# Side-chain replacements in a minibinder against a DUF7683 protein

The starting design was a helical, 94-residue minibinder set against a DUF7683 domain-containing protein from Cyanobacteriota, possibly just one domain of it.

Target: MITHQPLVQRVIRWYDKYGDDFIGEKVLEDVNLSHLQSLFKVESINPMYDCYLIECTEQKKYLENTFSLEIYTDLYDYFIECDAI

Starting binder: GILSELVSLLREFLKNEGSLSPEQKEILEAFIENIEEKVESNDELFRAFYEFAEETEDEDEEFVEIVKAVIDKIFEFLLETARENRRRKRRRRQ

Folding the sequences together gives this model.
Amino acid sequence: MITHQPLVQRVIRWYDKYGDDFIGEKVLEDVNLSHLQSLFKVESINPMYDCYLIECTEQKKYLENTFSLEIYTDLYDYFIECDAI
Amino acid sequence: GILSELVSLLREFLKNEGSLSPEQKEILEAFIENIEEKVESNDELFRAFYEFAEETEDEDEEFVEIVKAVIDKIFEFLLETARENRRRKRRRRQ
Repeated sequence: MITHQPLVQRVIRWYDKYGDDFIGEKVLEDVNLSHLQSLFKVESINPMYDCYLIECTEQKKYLENTFSLEIYTDLYDYFIECDAI
Repeated sequence: GILSELVSLLREFLKNEGSLSPEQKEILEAFIENIEEKVESNDELFRAFYEFAEETEDEDEEFVEIVKAVIDKIFEFLLETARENRRRKRRRRQ
């Protein structure tokens, strides 16, 4: 009973592929955490507070379809990030 | 690395916490040593958290609150270091 988890928000952020420039972000609504854990091969005990780079077609397609995004991995690096709220 | 920074932060917190008995300090020091010696990933770190929380849940209320504060420091540290981890993950592709 002494464990609690902070309130967090999941955000996809993307950056220039060869620079540090921040390009854009979108808050992800109604995130299915267990599906994200499976998609990024993270254990269920890990609440995914780190950042996770989109690297494969399965990740890209799930995120595009689920959150109505167009993901251009040839132009940008996309990360699933976690913010405290 | 990042894990050694977390361990240092936790040890400094413990050193400054004046309300702990010697036995309670030993319990927290053992937890910190377990992280330092055995944890190599965030998955293992969270497993260590939940195991420690379960082992200490029946302690007195003041100690339980201190354990919660330790866990909150760990969560805050992980959320705050994600930017540096982003840079590392991008560079590995180079």

Binder helix 3 lay along the target loop from E43 to Y49. Helix 4 ran from the target's N-terminus past Y49, ending in basic residues near target D20, D50 and D77. Nothing here was measured; structures and outcomes alike were computed.

Each candidate was built from, and compared with, the best design so far, called the reference. All replacements were in the binder.

## N85→E

N85, on helix 4, hydrogen-bonded to target D50. With glutamate there, the binder was predicted to bind about equally well, and the reference stayed. E85 still rested against D50 despite their like charges, although binder A82 lost touch with it.

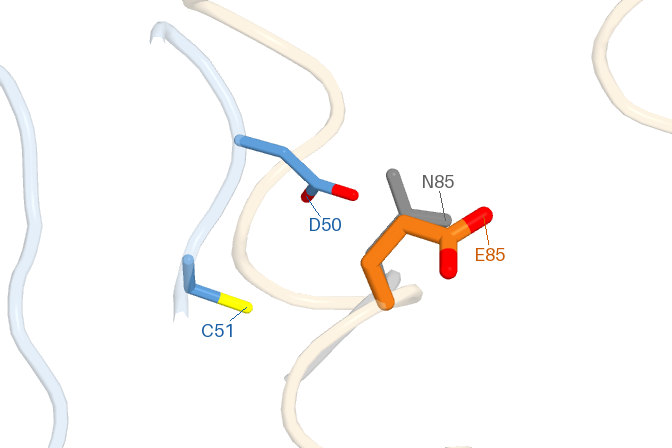
N85→E beside target D50 and C51, with the old side chain gray, the new one orange and target residues blue. Each close-up shows one of several predicted models, with close polar atoms joined by dashes; a bond that most other predictions lack is treated as absent in the text.

## F46→I, L79→Y and K89→I

F46, on helix 3, covered target I45, N46, P47 and Y49. On helix 4, L79 met target Y49 and C82, and K89 salt-bridged target D50. When all three were replaced, modelled binding weakened. I46 kept only target N46, Y79 met A84 instead, and I89 lost the bridge. Any of these losses could have mattered.

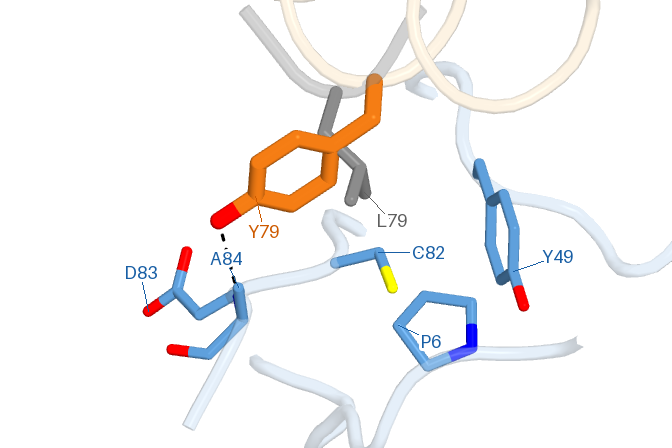
L79→Y near target Y49, C82 and A84.

## N85→R

The asparagine bonded to target D50 next became arginine. The predicted consequence was stronger binding, and this became the reference. R85 formed a salt bridge with D50, which also gained a hydrogen bond from binder N42. Opposite charge probably supplied a bonus here, though glutamate had been tolerated.

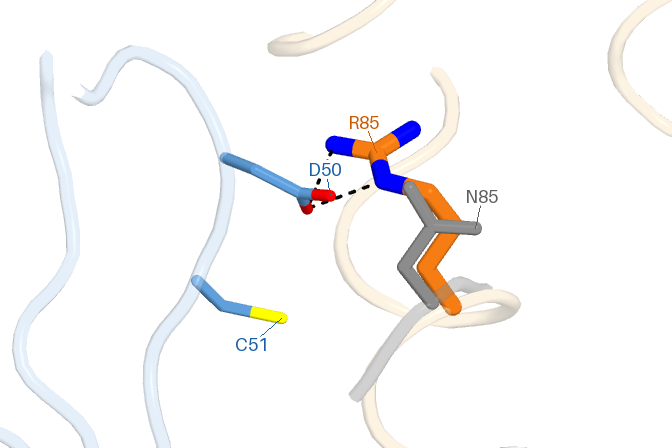
N85→R beside target D50 and C51.

## F46→E, R90→K and R93→K

F46 sat on the target's I45 loop. Late in helix 4, R90 paired with target D20 and D77, and R93 with D77. In the computational screen, this candidate fared far worse, with no reliable placement on the target. Charging a hydrophobic contact was one plausible cause, but the lysines could have contributed.

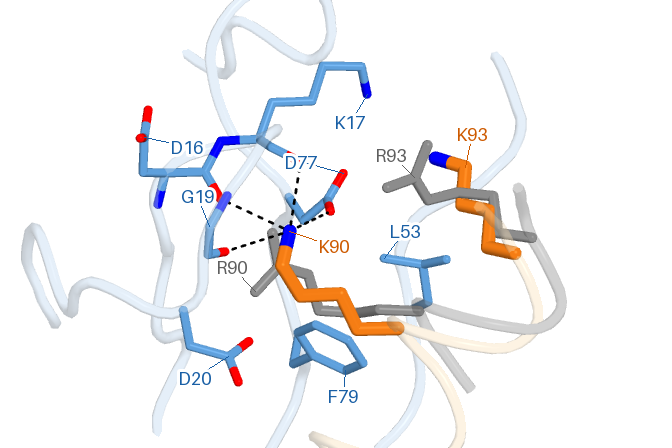
R90→K and R93→K near target K17, D20, D77 and F79.

## E76→M

E76, on helix 4, had no consistent target partner. As a result of the replacement, predicted affinity fell. M76 only grazed target P6 and A84, while binder L79 gained packing against target P6 and V8. These contacts did not explain the decline.

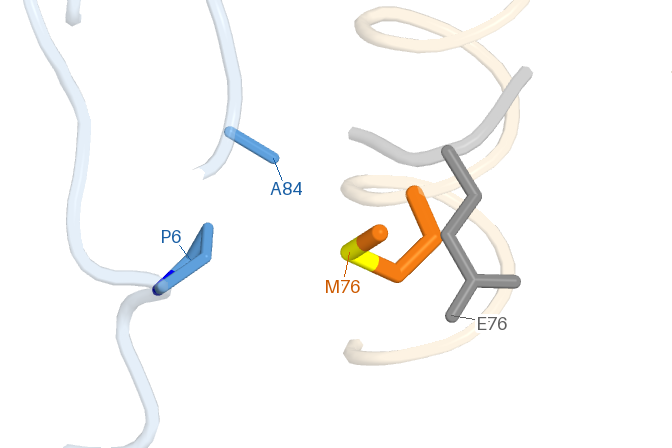
E76→M near target P6 and A84.

## F46→D

Here only the ring covering target I45, N46, P47 and Y49 was replaced. With aspartate, the binder was expected to bind far worse, and no dependable pose emerged. A short, charged side chain was probably a poor substitute on this largely nonpolar patch.

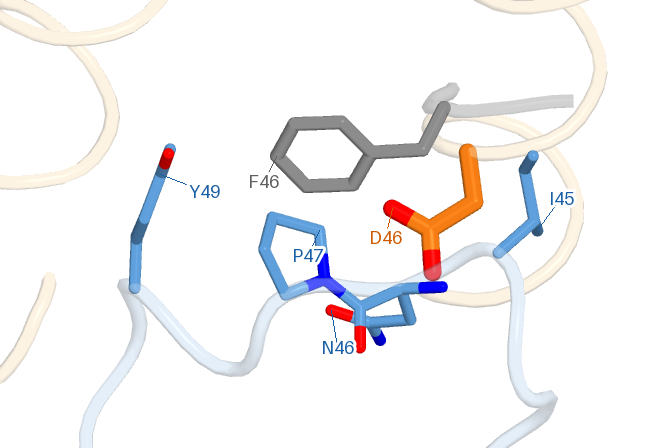
F46→D, laid onto the earlier design's pose, with target I45, N46, P47 and Y49.

## R47→G

R47, on helix 3, formed a salt bridge with target E43. When glycine took its place, modelled binding weakened sharply. G47 merely brushed target I45. Both the missing bridge and glycine's tendency to loosen helices could have been responsible.

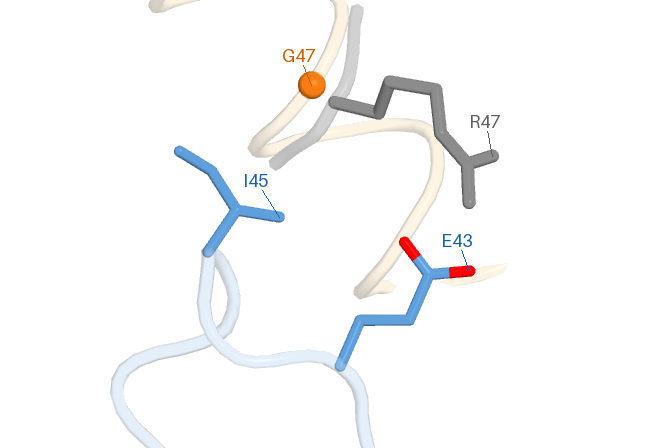
R47→G beside target E43 and I45.

## L78→T

L78, on helix 4, leaned on target Y49. The computed consequence of threonine was much weaker binding, with the binder's position left uncertain. Being shorter, more polar and less comfortable in a helix, threonine may have undermined both the contact and the fold.

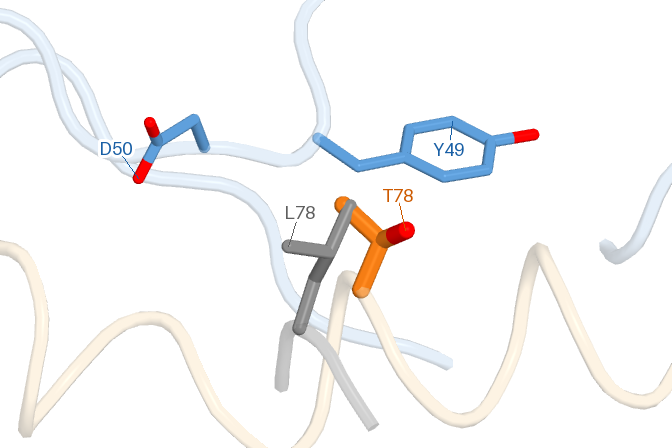
L78→T near target Y49 and D50.

## T56→K, K68→T and F75→L

T56, on helix 3, had no regular target contact. On helix 4, K68 touched target H4, and F75 spanned target P6, V8, Y49, C82 and A84. The screen predicted much weaker binding for this combination. K56 remained unengaged, T68 skimmed target I2 and H4, and L75 retained only P6 and Y49. Reduced hydrophobic coverage was a likely factor, though never isolated.

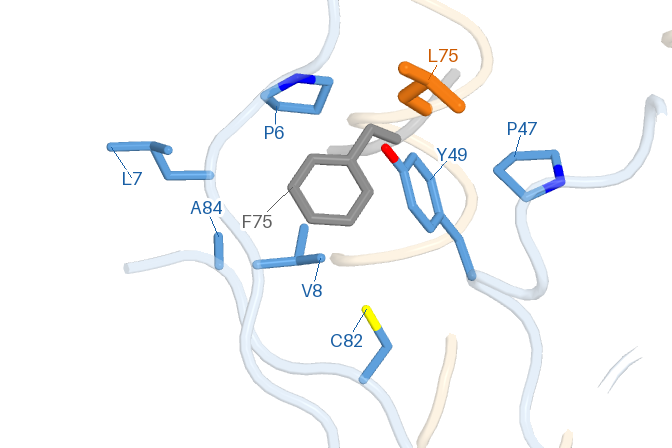
F75→L among target P6, V8, Y49, C82 and A84.

## N42→T, E80→N and R90→H

N42, on helix 3, hydrogen-bonded to target D50, while E80, on helix 4, lacked a steady partner. R90 engaged target D20, D77, F79 and nearby loop backbone. As a result of these replacements, predicted affinity rose greatly, and all three joined R85 in the reference.

T42 hydrogen-bonded to target N46 and rested on D50, while N80 stayed unengaged. H90 hydrogen-bonded to target D20 and D77 and still lay against F79. Binder L79 also gained target P6 and V8, and R85 bonded to the backbone of target Y49. The helices may have seated better, but no single replacement could be credited.

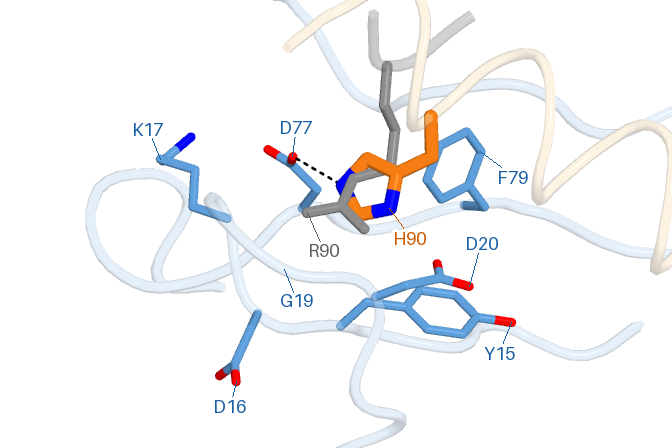
R90→H near target D20, D77 and F79.

## L78→Y, R87→Q and K89→Y

Along helix 4, L78 touched target Y49, R87 paired with target D20, and K89 bonded to the backbone of target C51. With these replacements, the binder was predicted to bind far worse. Y78 kept its partner, Q87 lost the salt bridge, and Y89 moved to target L53 and F79. Binder T42 also lost its contacts. The new rings apparently could not make up for the missing polar interactions.

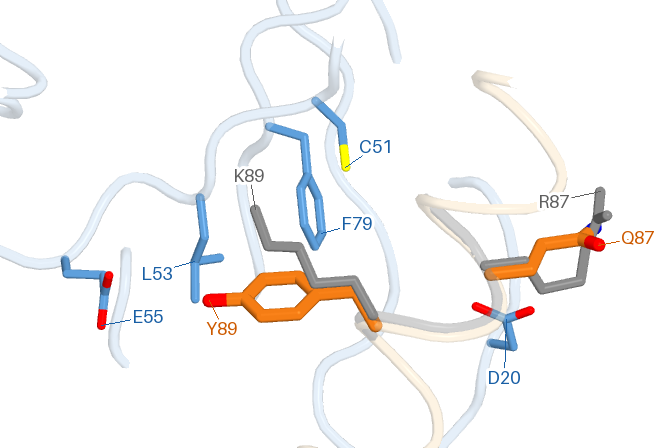
K89→Y and R87→Q near target D20, C51, L53 and F79.

## D72→Y

D72, on helix 4, made only glancing contact with target H4. When tyrosine was introduced, modelled binding weakened greatly. Y72 lay against target H4, Q5 and P6, while binder D43 lost target V42. The bulky ring may have disturbed the fit elsewhere.

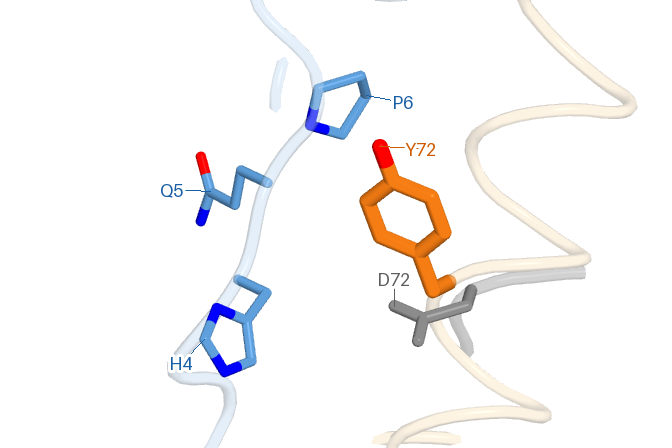
D72→Y beside target H4, Q5 and P6.

## H90→K

H90 held hydrogen bonds to target D20 and D77. The predicted consequence of lysine was weaker binding. K90 salt-bridged D77 but lost D20, and the binder shifted, taking its L79 off target P6 and V8. Histidine's compact shape and ability to link both aspartates seemed to matter more than a full positive charge.

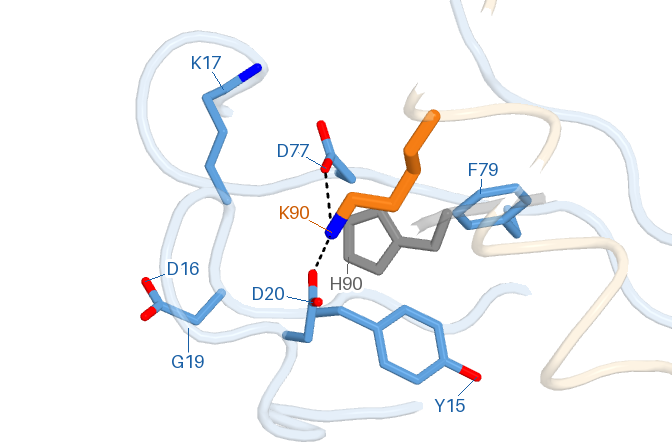
H90→K near target D20, D77 and F79.

## V64→R

V64, early in helix 4, had no lasting contact with the target. In the computational screen, arginine there weakened binding substantially. R64 scarcely reached target M1, binder R47 gained target I45, and binder D43 lost target V42. Such small changes left the size of the drop unexplained.

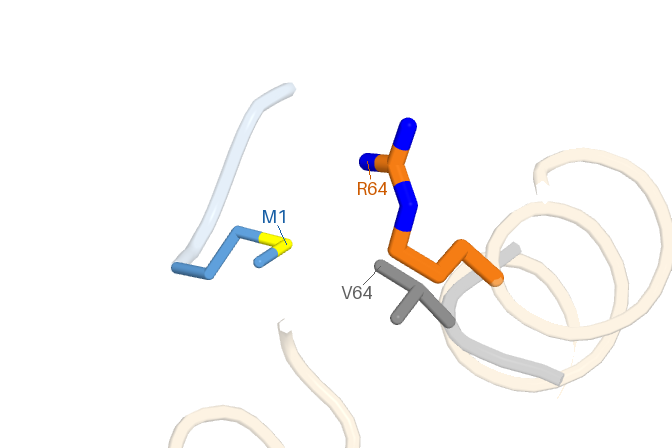
V64→R near target M1.

## I2→V, K68→D and D72→Y

Neither binder I2, on helix 1, nor K68 steadily touched the target in this reference, and D72 grazed target H4. As a result of the three replacements, computed affinity declined. V2 stayed unengaged, D68 brushed the target's first three residues, and Y72 again covered target H4, Q5 and P6. Binder F49 and I71 gained target I2, but D43 lost target V42 and R85 lost its backbone bond. Extra N-terminal contact perhaps came at the expense of the central interface.

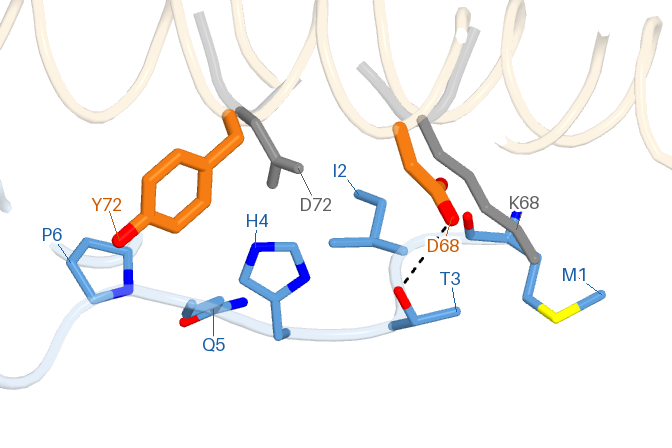
D72→Y and K68→D along target M1 through P6.

## F75→P, K89→I and H90→K

F75 rested on target P6 and Y49, K89 bonded to target C51, and H90 linked target D20 and D77. With all three replaced, the binder was expected to bind far worse. P75 kept only Y49, I89 moved to target L53 and F79, and K90 bonded to D77 and loop backbone but not D20. Proline may also have distorted helix 4, though its share could not be separated.

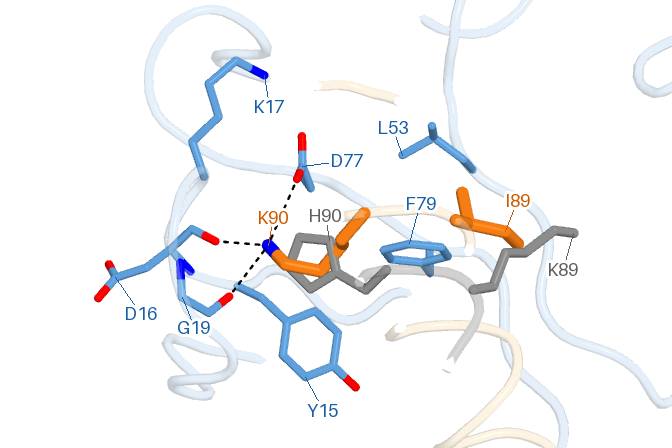
H90→K and K89→I near target D16, G19, L53, D77 and F79.

## The best design and what this target wants

The best design carried N42→T, E80→N, N85→R and R90→H. It was predicted to bind far better than the start, with a confidently modelled interface.

Final binder: GILSELVSLLREFLKNEGSLSPEQKEILEAFIENIEEKVESTDELFRAFYEFAEETEDEDEEFVEIVKAVIDKIFEFLLNTARERRRRKHRRRQ

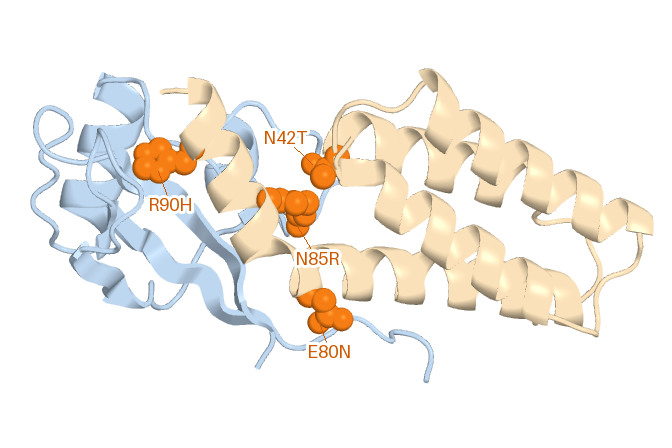
The final complex, with the target pale blue, the binder pale orange and side chains that differ from the start as orange spheres.

The predictions favored a hydrophobic center: an aromatic ring at binder position 46 over target I45 and P47, with binder F75, L78 and L79 around target Y49. Single replacements supported F46 and L78 most directly.

Around that center, they favored partners for the target's acids: arginine at binder position 47 for E43, arginine at 85 for D50, and histidine over lysine at 90 for D20 and D77. Binder T42, R87 and K89 added polar contacts, though these positions were only changed in combinations.

They disfavored acids at binder position 46, glycine or threonine in place of the helical contacts at 47 and 78, and the larger or more hydrophobic residues tried at 64, 72 and 76. Reaching more of the target's N-terminus did not by itself improve predicted binding.